Scientist: The binder covers a surface made mostly of loops, with leucines, prolines and a tryptophan, bordered by a helix bearing two arginines. The target is 2-amino-4-hydroxy-6-hydroxymethyldihydropteridine pyrophosphokinase from Planctomycetota.

Its sequence is: MLETVYIALGANLGNRERNLRNAYEYMSASEDIHTLKISRFYETAPLGGPLQPMFLNAALELQTSLTPHQLLEKLQHIELRMGRIRKEKWGPRTIDIDILLFGDRIVEDDQLKIPHPLMHERIFVLEPLVEIAPDMVHPVLKKTILQIYQEFKTFNQ

The starting minibinder, 67 residues long, is: SLEALREALEDFLESLKQFIQFSAAFRAKAKDKASGGVSEQDKENYREMLQNLIKDFRGFLDALAAQ

Modelled complex:
Amino acid sequence: MLETVYIALGANLGNRERNLRNAYEYMSASEDIHTLKISRFYETAPLGGPLQPMFLNAALELQTSLTPHQLLEKLQHIELRMGRIRKEKWGPRTIDIDILLFGDRIVEDDQLKIPHPLMHERIFVLEPLVEIAPDMVHPVLKKTILQIYQEFKTFNQ
Amino acid sequence: SLEALREALEDFLESLKQFIQFSAAFRAKAKDKASGGVSEQDKENYREMLQNLIKDFRGFLDALAAQ
């Protein structure tokens, strides 16, 4: 069965716009993934920690018959093909691809956590996601993405 | 091709912009009176930014020579 999945994309090394587009094209080329909508690209400051270049971030809506772990494996392969070589957790990176939501599923294991555990606290996730999926319901918080975004903006203004 | 040269130039210019911005932030943090200055991870990230700039500059030079 096809399930709707939301993906976060981020890039802060090299040609960031081209990197986001290339990740989208690799996903679109997969027979098991049907990309539906991608947000605009938002420039954001890195989240805490050591100095890093500015990110471009986007959200992507896709459909797939893959299981969550099968999708994760495919996305990790795309990251590797795009030359993501990280020696440091906090280093700059060509591309990051994260699963945010996978239908209404809840997955909690060592490899994968869905919903993404920090998505409700990250403006660089919420802003692009609310653009493409304001009415999507977070299956743990029982709130729409729009509600989560509005509460985040009110609390952190 | 001319298209390859344009793309290599765009990559180099973006890497240069990133490096200039990062270098400014790095210098500001190094001078911060309230801090311990730049961290070891900051220095590693600076080196990676420089390595990326050199890579893209070389890519541009290679594309130019192929004309």

How do they meet?

Colleague: The structures and binding effects here all come from computation, with no experimental measurement behind them. The binder's first helix runs from target R18, past the target's N12 to N15 loop, to its L51 to P53 loop. The second helix also meets those loops, along with target W90 and P92. Each mutant is compared with the reference, the best design so far, which is initially the starting sequence.

Scientist: What does D42I do in the binder?

Colleague: D42, on the second helix, rests against target P50 and L51 and hydrogen-bonds to the L51 backbone. The mutant ranks worse. Its placement on the target is uncertain, so its contacts cannot be read, but isoleucine's inability to form that hydrogen bond is a plausible cause.

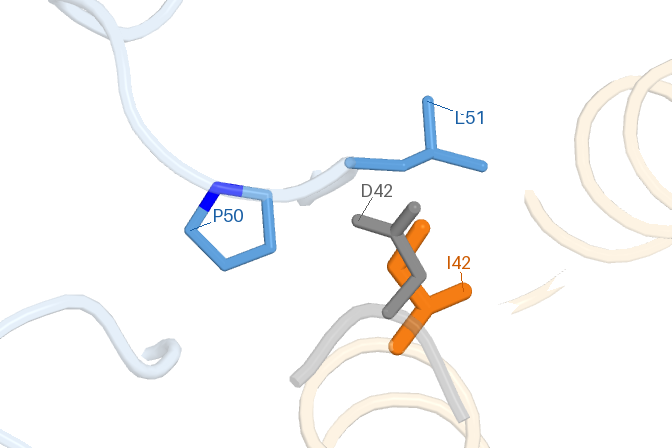
D42I is shown with target P50 and L51, the old side chain in gray, the new one in orange and target residues in blue. Each close-up shows one of several predicted models, with close polar atoms joined by dashes; the text counts only contacts that most of the models share.

Scientist: And A25L?

Colleague: A25, on the first helix, only grazes target L51. The predicted effect is neutral, so alanine stays. Leucine also just brushes L51, and its extra bulk apparently adds little packing.

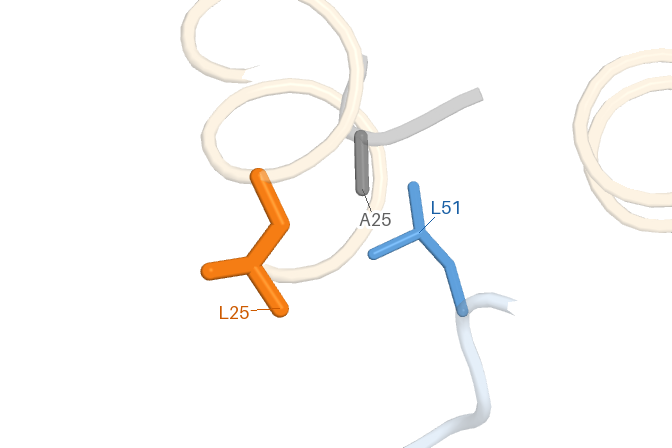
A25L is shown beside target L51.

Scientist: How does Q18Y fare?

Colleague: Q18, on the first helix, hydrogen-bonds to the backbone of target N12 and G14 and lies against L13. The mutant ranks about level and is not kept. Tyrosine instead packs against target R16 and hydrogen-bonds to it, perhaps trading one set of contacts for a comparable one.

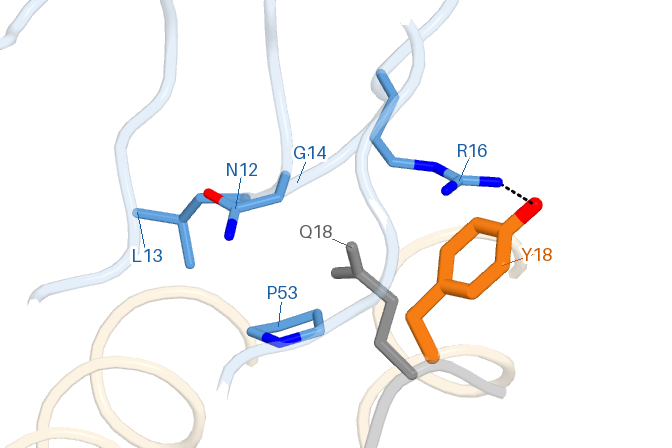
Q18Y appears with target N12, L13, G14, R16 and P53.

Scientist: What about N52Q?

Colleague: Binder N52, on the second helix, touches target L13. The predicted effect is strongly positive, and this mutant becomes the reference. Glutamine, one methylene longer, reaches target G14 as well as L13. Elsewhere, binder E7 gains a salt bridge to target R18, binder D11 packs against that arginine, and binder Q18 meets target P53. The added reach may help the whole binder settle onto the surface.

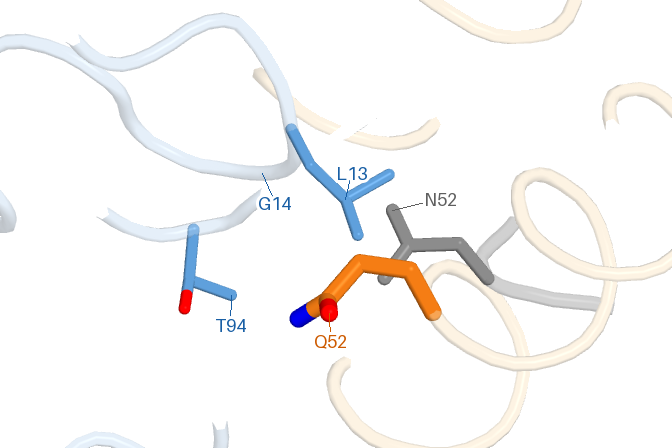
N52Q is shown with target L13, G14 and T94.

Scientist: What happens with Q41E?

Colleague: In the reference, Q41 on the second helix contacts target P50 and W90 and hydrogen-bonds to E88. Affinity is expected to stay about the same, and glutamine remains. Glutamate retains only the P50 contact, suggesting that the other two contribute little.

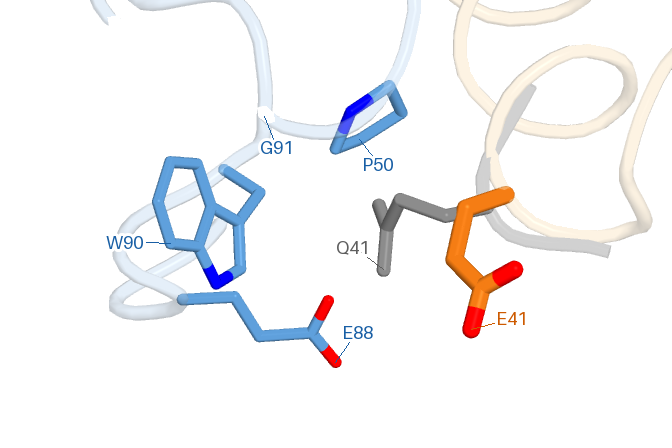
Q41E appears with target P50, E88, W90 and G91.

Scientist: And Q52M in the binder?

Colleague: That glutamine lies against target L13 and G14. The mutant ranks alongside the reference, which stays in place. Methionine touches the same two residues, so length probably matters more here than an amide group.

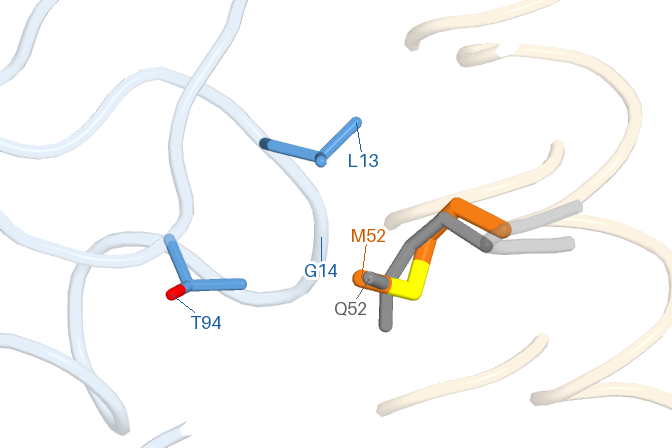
Binder Q52M is shown with target L13, G14 and T94.

Scientist: What does Q18A do?

Colleague: Binder Q18 has its hydrogen bonds to the backbone of target N12 and G14, plus packing against L13 and P53. The predicted effect is neutral, and the change is left out. Alanine makes no lasting contact. Together with the tyrosine result, this suggests that a well-connected side chain can be dispensable, perhaps because its hydrogen bonds only repay the cost of shedding water.

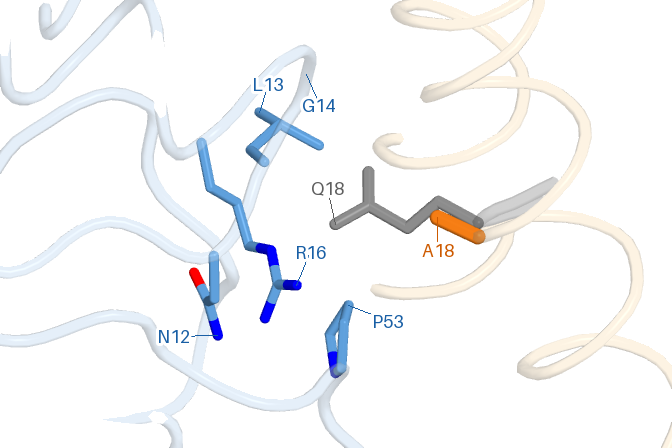
Q18A appears with target N12, L13, G14, R16 and P53.

Scientist: How about N45M?

Colleague: N45, on the second helix, bridges two target loops by hydrogen-bonding to the backbones of L51 and W90, and also touches P92. This mutant ranks far worse. Methionine contacts target P53 instead, and the binder shifts. Binder E14 gains a salt bridge to target R16, but binder K17 approaches that same positive charge, and binder E7 loses its bridge to target R18. The small amide likely fixes the binder's position in a way methionine cannot.

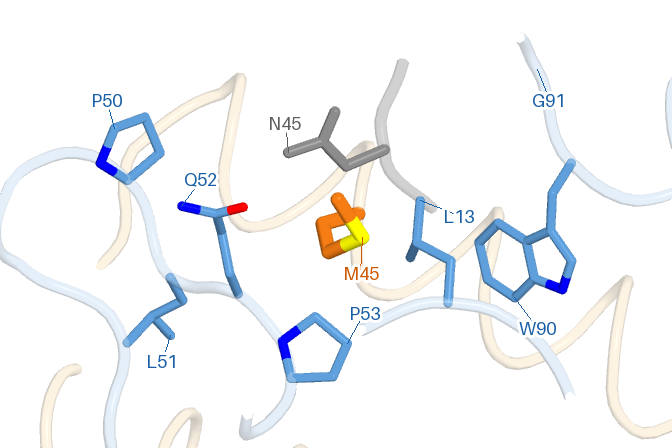
N45M is shown with target L13, P50, L51, Q52, P53, W90 and G91.

Scientist: What comes of the charge reversal R47D?

Colleague: R47 is on the second helix, with no stable contact to the target. Predicted affinity is essentially unchanged, and arginine stays. Aspartate makes no stable contact either. The hydrogen bond from binder Q41 to target E88 disappears, again with little apparent cost.

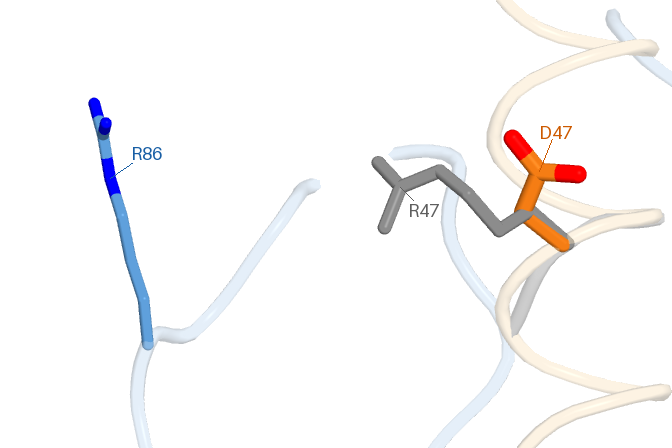
R47D is shown with target R86.

Scientist: And D42E?

Colleague: Here binder D42 touches target L51 and hydrogen-bonds to its backbone. The mutant ranks about the same, so the reference holds. Glutamate preserves both interactions and also reaches target P50. Set beside isoleucine, it suggests that this position needs hydrogen-bonding ability but allows some freedom in length.

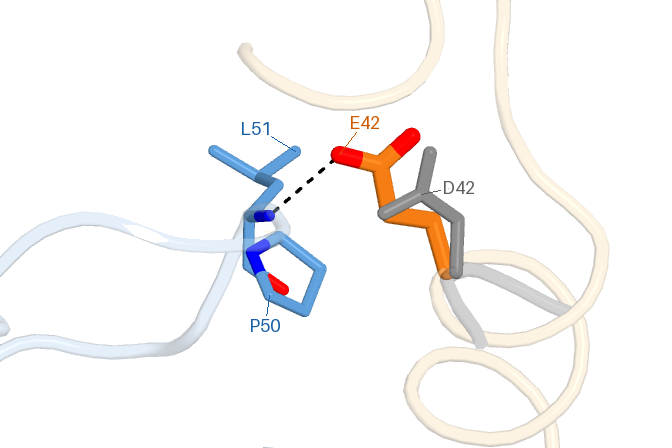
D42E appears beside target P50 and L51.

Scientist: How does M49F compare?

Colleague: M49, on the second helix, sits against target P53 and P92. The change is expected to reduce affinity sharply. Phenylalanine contacts target L13 and P53, while binder Q18 loses its contacts with target N12 and L13, and binder D11 stops packing against target R18. The rigid ring may be too bulky for this spot, disturbing how the first helix sits.

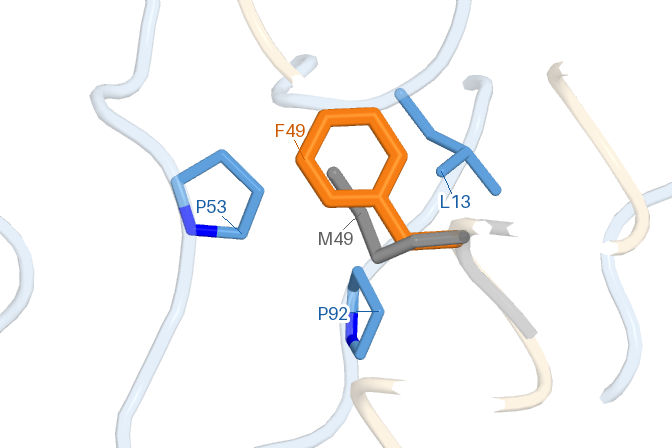
M49F is shown with target L13, P53 and P92.

Scientist: What about S15L?

Colleague: S15, on the first helix, makes only glancing contact with target G14 and N15. The predicted effect is negative. Leucine packs against G14, but binder Q18 and F22 lose target P53, and binder M49 loses target P92. A larger side chain here seems to gain local contact at the expense of packing elsewhere.

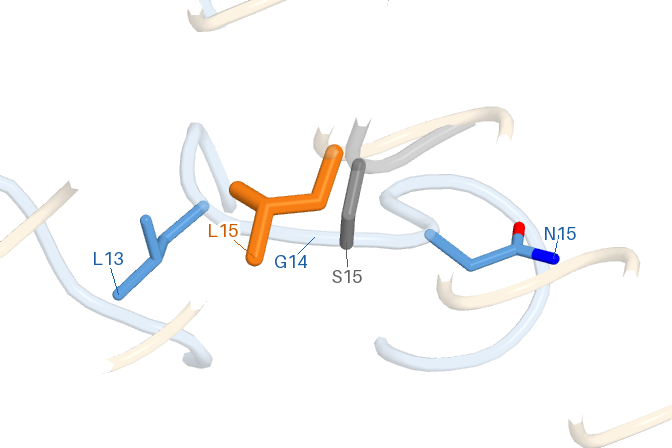
S15L appears with target L13, G14 and N15.

Scientist: And E10A?

Colleague: E10, on the first helix, forms a salt bridge with target R18. The mutant ranks worse. Alanine loses that bridge and merely skims target N15. Binder E7 also loses its bridge to R18, binder D11 its packing there, and binder Q18 its hydrogen bond to target N12. The cost may lie in this wider loosening.

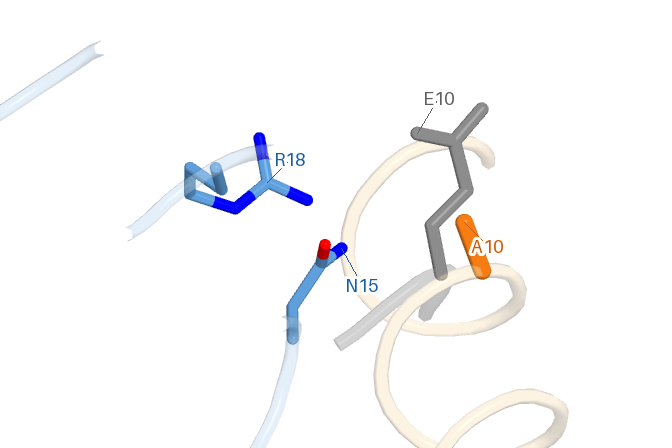
E10A is shown with target N15 and R18.

Scientist: What does E44D do?

Colleague: E44, on the second helix, lies near target E88, another negative charge. The ranking hardly moves, and glutamate is retained. The shorter aspartate has no persistent target contact, so any repulsion it relieves is probably weak.

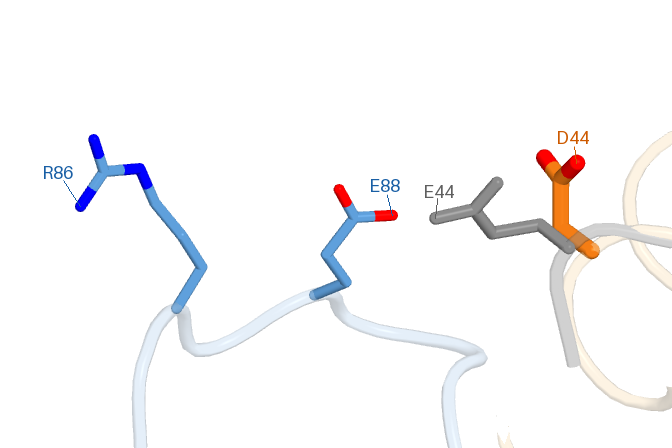
E44D appears with target R86 and E88.

Scientist: How does E48V fare?

Colleague: E48, also on the second helix, rests on target P92. The change is expected to enhance affinity, and it joins N52Q in the reference. Valine contacts both target L13 and P92. A compact hydrophobic side chain likely suits these nonpolar neighbors better than a carboxylate, which is costly to take out of water.

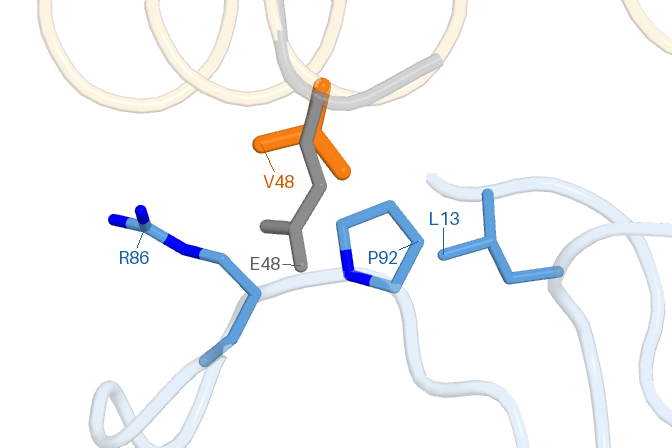
E48V is shown with target L13, R86 and P92.

Scientist: And M49V, next to it?

Colleague: Binder M49 still contacts target P53 and P92. This mutant ranks better and becomes the reference. Valine touches only P53, while binder D42 gains packing against target P50. Given the phenylalanine result, a smaller side chain may let the helix sit more snugly, although valine here is seen only alongside binder V48.

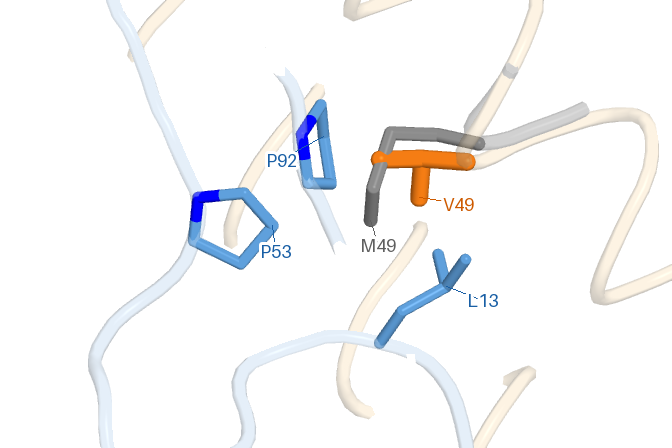
M49V appears with target L13, P53 and P92.

Scientist: What happens with E10V?

Colleague: Binder E10 retains its salt bridge to target R18 in this reference. The predicted effect is neutral, so glutamate stays. Valine only brushes target N15, and a salt bridge that the reference has between binder E44 and target R86 also goes. The E10 bridge therefore seems not to be essential. Unlike alanine, valine leaves the neighboring contacts to R18 intact, but the references differ too, so the side chain alone may not explain the contrast.

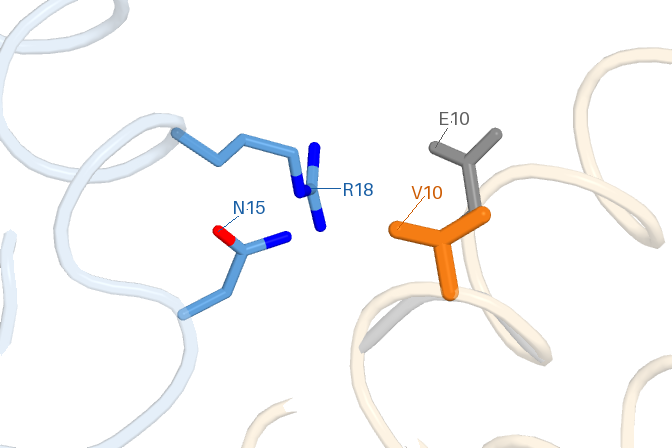
E10V is shown with target N15 and R18.

Scientist: How about A25I?

Colleague: Binder A25 scarcely reaches target L51. The mutant ranks about even and is not carried forward. Isoleucine does pack against L51, but binder D42 loses target P50 and binder E44 loses its bridge to target R86, which may offset the gain.

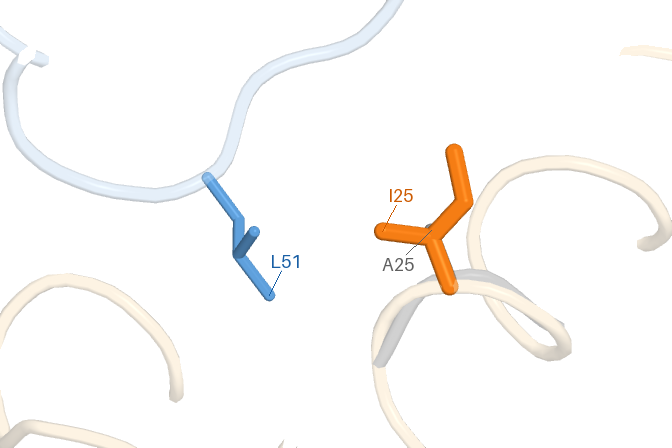
A25I appears beside target L51.

Scientist: Which design is best overall?

Colleague: The one carrying E48V/M49V/N52Q. It ranks far better than the start, and its interface is predicted with confidence.

Its sequence is: SLEALREALEDFLESLKQFIQFSAAFRAKAKDKASGGVSEQDKENYRVVLQQLIKDFRGFLDALAAQ

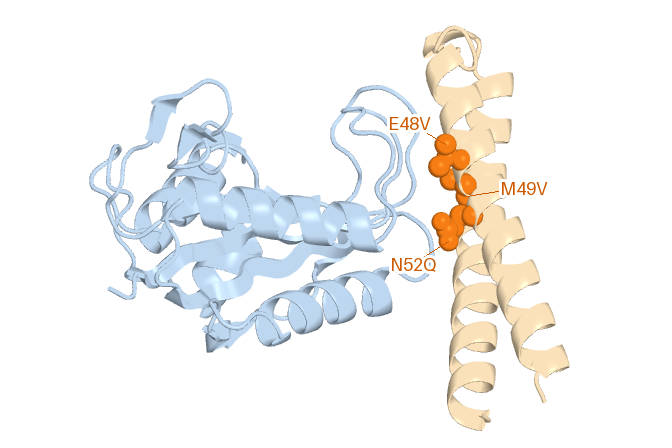
The whole final complex shows the target in pale blue and the binder in pale orange, with the E48V/M49V/N52Q side chains as orange spheres.

Scientist: So what does this target want from a binder?

Colleague: The predictions favor a second helix that hydrogen-bonds to the target's loop backbones and fits closely against their nonpolar side chains. In the binder, that means asparagine at 45 to link target L51 and W90, and aspartate or glutamate at 42 for the L51 backbone. Compact valines suit binder positions 48 and 49, against target L13, P92 and P53. Binder position 52 does best with the reach of glutamine or methionine, spanning target L13 and G14.

On the first helix, the best model places binder E7, E10 and D11 around target R18, though valine is tolerated at 10. Binder F22 and F26 cover target L51, but no mutant tests them. Binder positions 18, 25, 41, 44 and 47 accept the changes tried without clear benefit.

The predictions disfavor hydrophobic replacements for the hydrogen-bonding residues at binder 42 and 45, an aromatic ring at 49, leucine's bulk at 15 and alanine at 10. A new local contact is worth little if it unsettles the rest of the interface.